# Fitting a minibinder to an oxidoreductase domain

This site combines greasy side chains with stretches of polar backbone. A binder has to cover the first without stripping water from the second and leaving it unpaired. The target is an NADP-dependent oxidoreductase domain-containing protein from Pseudomonadota, and the binder has 71 residues.

Target sequence: MAMSKKLWGIERFDLMQIHNLRDWQTHLETLNSMKAEGKIRYIGITTSHGRDHDELYQALSTHPFDFVQMSYNIRDRAVEEKLLPLARDRGIAVIINRPFARGDLFRLVKEKPLPDWVDEFECNSWGQFFLKYIVSHPAVTCAIPATSKTHHMIDNMSAGFGKLPNKETRKEMEKTFDQLSQG

Starting binder: GSEFFFLAIPPDRNAKGLDQEEVNKALEELREALEAAKANPEPSEETEAKLQEPAQKLMEKLFGVVSIELS

All structures, and all verdicts on binding, come from computation rather than measurement. Each trial alters the reference, meaning the best design so far. Residues belong to the binder unless assigned to the target.

## Trial 1: F5A/A8V/K61E/F63L

In the N-terminal loop, Phe5 grazes target Ala143 to Pro145 and Ala8 grazes target Gly160. In helix 2, Lys61 has no steady partner, while Phe63 meets target Leu15, Phe67, Ile95 and Cys142. My read on the prediction is a large gain in affinity, and this becomes the reference.

Val8 pairs its backbone with target Ala143 and contacts Pro145 and Ala159. Ala5 touches lightly, Glu61 stays free, and Leu63 keeps target Phe67 and Ile95. Backbone bonding appears between Phe4 and target Thr147 but disappears at Val65. A better-seated N-terminal loop may explain the gain, though no substitution is isolated.

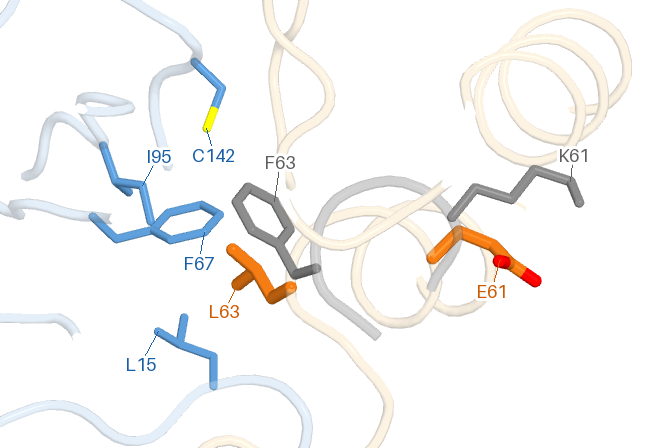
F63L and K61E with target Leu15, Phe67, Ile95 and Cys142; old side chains are gray, new ones orange and target residues blue. The close-ups each come from a single predicted structure, whose polar contacts are dashed; a bond that most other predictions lack is treated as absent in the text.

## Trial 2: F4Y/E48R

Phe4 bonds through its backbone to target Thr147, and both it and Glu48 in helix 2 lean on target Met153. The modelled grip neither tightens nor loosens appreciably, so the reference stays.

Tyr4 reproduces the old contacts. Arg48 adds target Thr150, but Lys16 loses its salt bridge to target Asp66, so gains and losses may cancel.

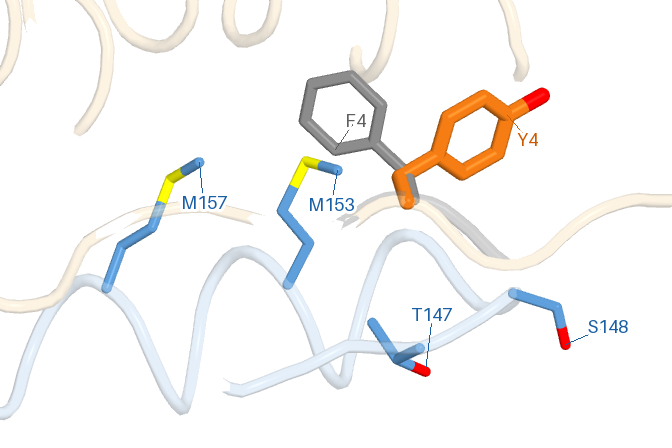
F4Y with target Thr147, Ser148, Met153 and Met157.

## Trial 3: N14L/L30P

Loop residue Asn14 brushes target Thr141, and Leu30 in helix 1 rests against target Phe161. The pair is predicted to disfavor binding strongly and is dropped.

Leu14 finds no steady partner, and Pro30 only skims target Met157. Proline lacks the amide hydrogen a helix needs, so it may distort helix 1 as well as removing a hydrophobic contact.

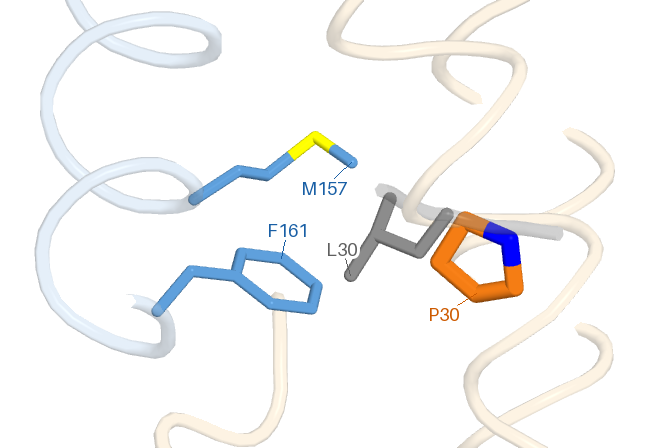
L30P with target Met157 and Phe161.

## Trial 4: L18R/E48R

Loop residue Leu18 has no lasting contact, and Glu48 touches target Met153. Here the computation points to a gain in affinity, and both substitutions carry forward.

Arg18 reaches target Tyr42, and Arg48 spans target Thr150 and Met153. Arginine's long stem and flat tip suit lying along such side chains. E48R brought no net gain alongside F4Y, which hints at a role for Arg18 without proving it.

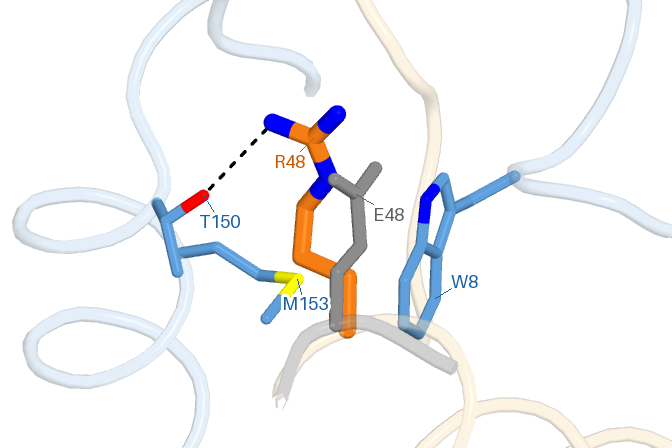
E48R with target Trp8, Thr150 and Met153, the old binder laid onto the new pose.

## Trial 5: A5F/L30S

Ala5 sits lightly by target Pro145 and Ala146, while Leu30 contacts target Phe161. The predicted grip loosens sharply, and the reference stands.

Phe5 reaches target Trp8 and Ala146, but Ser30 scarcely meets target Met157 or Phe161. Both variants lacking Leu30 fare badly, which suggests this patch needs a sizeable hydrophobe, although each carries another substitution.

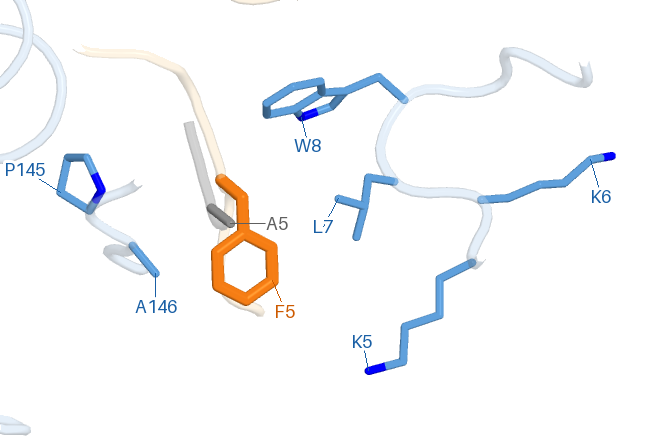
A5F with target Trp8, Pro145 and Ala146.

## Trial 6: L7M/P10K

In the N-terminal loop, Leu7 touches target Ile144, and Pro10 touches target Val135 and Leu164. These substitutions heavily disfavor binding in the model and are discarded.

Met7 adds target Trp8 and Cys142, and Lys10 keeps proline's partners. However, Arg13 loses its hydrogen bonds to the backbone of target Val135 and Val140. Proline's rigidity may help hold Arg13 in place.

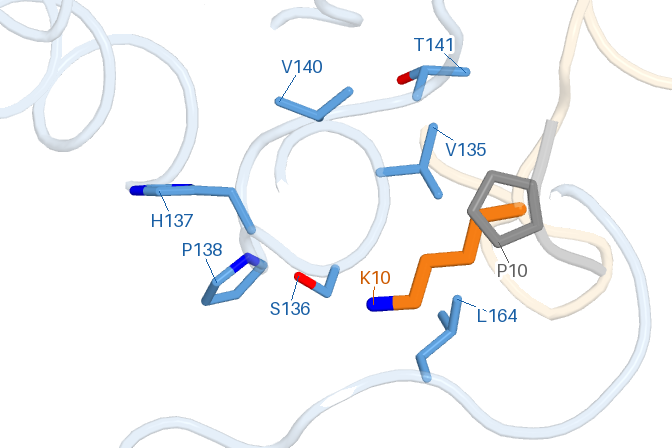
P10K with target Val135, Val140 and Leu164.

## Trial 7: R13K/L63Y

Loop residue Arg13 hydrogen-bonds to the backbone of target Val135, His137 and Val140, and Leu63 meets target Phe67. I read the prediction as a large loss in affinity, leaving the reference unchanged.

Lys13 keeps the same partners, Tyr63 adds target Thr141, and Arg18 leaves target Tyr42. The contacts hardly explain a loss this large. Lysine may bridge carbonyls less well, or tyrosine may crowd its site.

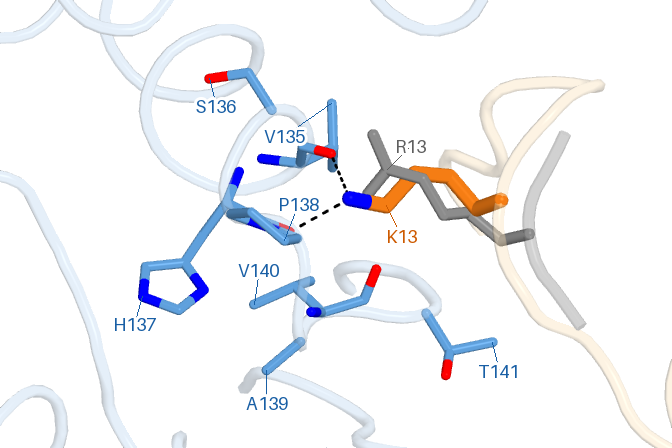
R13K with target Val135, His137 and Val140.

## Trial 8: F6Q/A15L

Loop residue Phe6 pairs its backbone with target Pro145 and nestles among Thr147, Met153, Asn156 and Met157. Ala15 grazes target Ala93. The computed grip loosens, so neither substitution is kept.

Gln6 hydrogen-bonds to target Asn156 but gives up Thr147, and Leu15 has no steady contact. The polar bond probably fails to repay the loss of a ring beside the methionines.

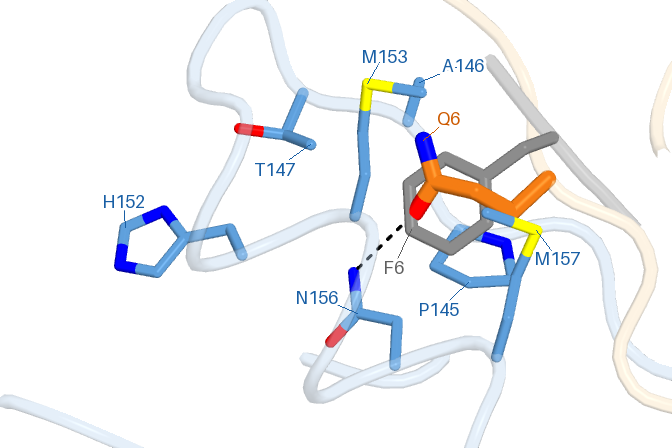
F6Q with target Pro145, Thr147, Met153, Asn156 and Met157.

## Trial 9: F6Y/R48M

Phe6 occupies that same pocket, and Arg48 lies across target Thr150 and Met153. This combination is expected to disfavor binding and is set aside.

Tyr6 retains its neighbors, adds target Ala146 and hydrogen-bonds to Asn156. Met48 extends to target Ser148 and Lys149, while Leu51 loses target Met157. Burying a hydroxyl may cost more than it returns, or Arg48 may be missed.

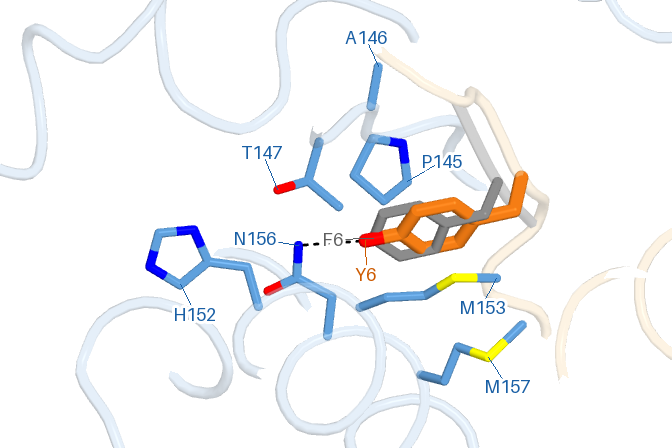
F6Y with target Ala146, Met153, Asn156 and Met157.

## Trial 10: S2K/I9V

In the N-terminal loop, Ser2 skims target Thr147 and Ser148, and Ile9 contacts target Cys142. The prediction suggests a gain in affinity, making this the new reference.

Lys2 remains peripheral, Val9 only brushes target Thr141, Cys142 and Gly160, and Pro10 loses target Leu164. These contacts do not account for the improvement.

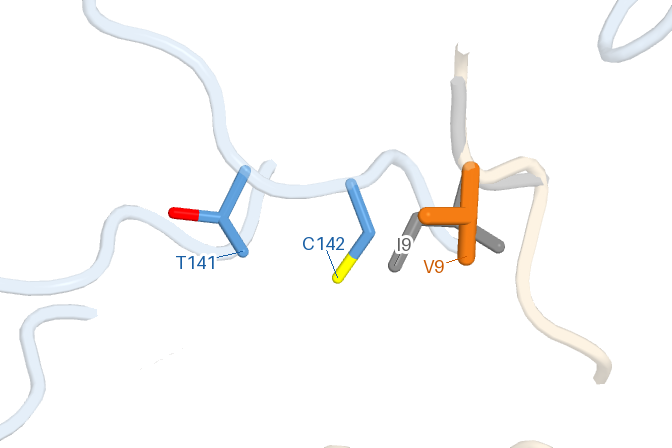
I9V with target Thr141 and Cys142.

## Trial 11: R18Y/G64V

Arg18 lies against target Tyr42 and hydrogen-bonds to it, despite the like charge of target Arg41 nearby. Gly64, just past helix 2, grazes target Asp14 and Leu15. The modelled grip weakens, and the reference holds.

Tyr18 contacts target Thr141 instead, and Val64 presses against target Asp14. Losing the Tyr42 interaction could be responsible, as could losing glycine's flexibility at the helix end.

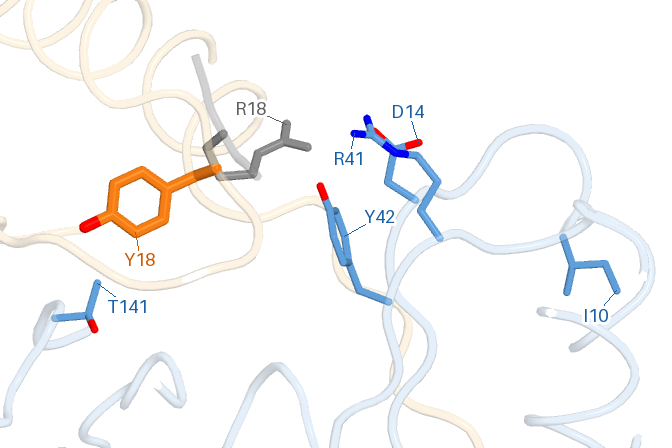
R18Y with target Arg41, Tyr42 and Thr141.

## Trial 12: L51N/V66T

Leu51 in helix 2 covers target Ile154 and Met157, while loop residue Val66 lightly touches target Ile10. Together the substitutions strongly disfavor predicted binding and are not retained.

Neither new residue holds a contact, and Phe6 loses packing against target Pro145, Thr147 and Asn156. Polar asparagine is a poor match for this greasy surface and may unsettle the neighboring pocket.

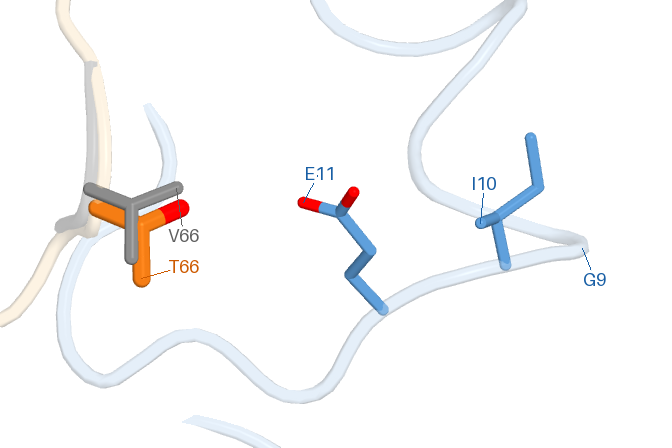
V66T with target Gly9, Ile10 and Glu11.

## Trial 13: E3K/F4L/V9A/L63D

Glu3 touches target Ala146 and Thr147, and Phe4 engages target Thr147 and Met153. Val9 brushes the region of target Cys142, and Leu63 meets target Phe67 and Ile95. My read is a large predicted loss in affinity, so the reference remains.

The model cannot place this binder reliably, so new contacts are unknown. Aspartate facing a hydrophobic patch is one plausible cause among several.

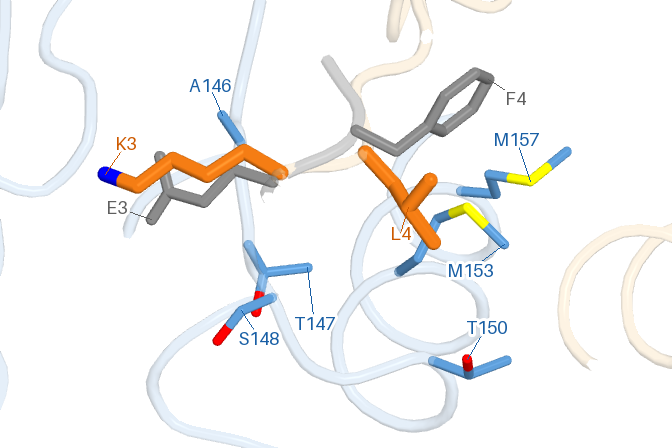
F4L and E3K with target Ala146, Thr147 and Met153.

## Trial 14: R18A/R48L

Arg18 engages target Tyr42. Arg48 hydrogen-bonds to the backbone of target Ser148 and lies over Thr150 and Met153. The computed grip slackens, and both arginines stay.

Ala18 and Leu48 make only glancing contact, and Leu51 again loses target Met157. The shorter side chains apparently lack both the reach and the hydrogen-bond donors these sites use.

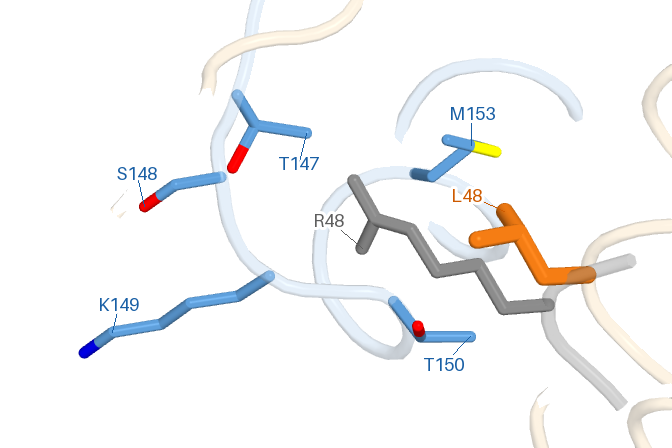
R48L with target Ser148, Thr150 and Met153.

## Trial 15: P10A/L27Y/R48E/L63T

Pro10 meets target Val135, and Leu27 in helix 1 meets target Phe161. Arg48 engages target Ser148, Thr150 and Met153, and Leu63 contacts target Phe67 and Ile95. The set is predicted to disfavor binding greatly and is dropped.

Tyr27 hydrogen-bonds to the backbone of target Gly160, and Glu48 to target Thr150. But Ala10 makes only faint contact, Thr63 loses target Ile95, and Arg18 leaves target Tyr42. Lost packing probably outweighs the new bonds.

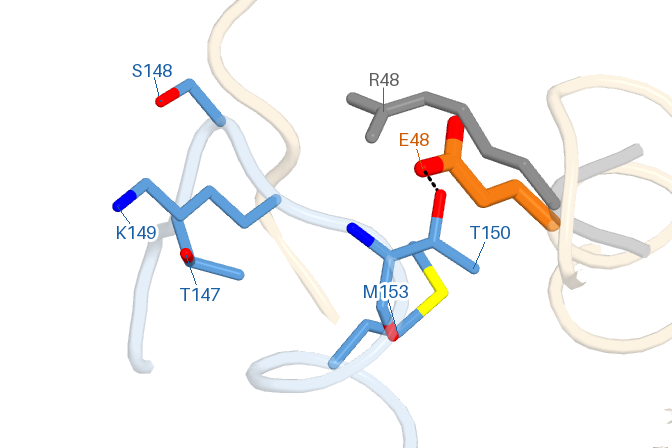
R48E with target Ser148, Thr150 and Met153.

## Trial 16: L7F/L27Y/L62M/S71D

Leu7 touches target Cys142 and Ile144, and Leu27 touches target Phe161. Leu62 in helix 2 meets target Thr141 and Cys142, and terminal Ser71 grazes target His19. The model indicates a loss in affinity, and the reference is kept.

Phe7 keeps its partners, Tyr27 again bonds to target Gly160, and Asp71 contacts target His19. Met62 loses steady contact, while Lys38 and Arg48 lose hydrogen bonds to target Ser158 and Ser148, respectively. Those losses may explain the decline.

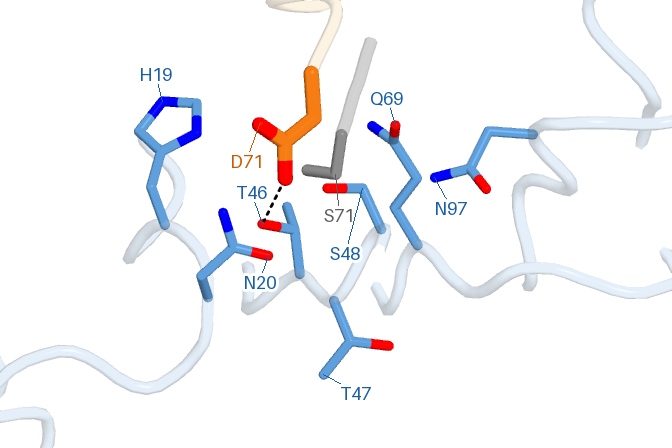
S71D with target His19, Asn20 and Gln69.

## What this target wants

The best design comes from trial 10 and carries S2K/F5A/A8V/I9V/L18R/E48R/K61E/F63L. It is predicted to bind far better than the start, with a confidently modelled interface.

Final binder: GKEFAFLVVPPDRNAKGRDQEEVNKALEELREALEAAKANPEPSEETRAKLQEPAQKLMEELLGVVSIELS

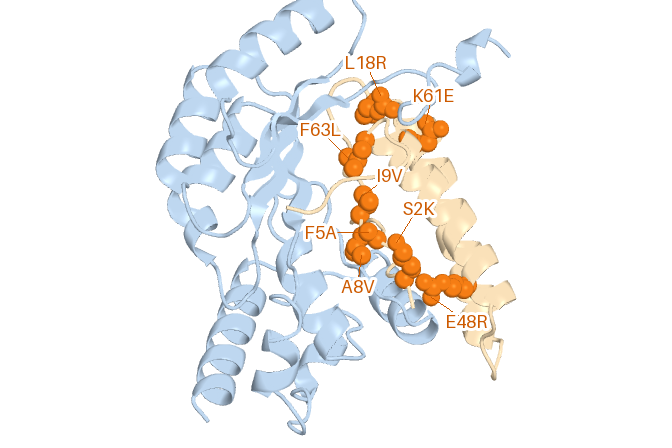
The final complex, with the target pale blue, the binder pale orange and side chains that differ from the start as orange spheres.

The predictions favor an N-terminal loop whose Phe4, Phe6 and Val8 pair their backbones with target Thr147, Pro145 and Ala143. They favor a plain aromatic ring at position 6, proline at 10, and arginine at 13 to meet the target backbone around His137.

On the helices, they favor leucines at 27, 30, 34 and 51 over target Ile154, Met157 and Phe161, with Leu62 against target Cys142 and Leu63 against target Phe67 and Ile95. Long hydrogen-bond donors suit the edges, with Arg18 at target Tyr42 and Arg48 near target Ser148.

The predictions argue against proline within helix 1, polar residues at 30, 51 or 63, and trading hydrophobic packing for an extra hydrogen bond. Because substitutions were always combined, each preference remains an inference.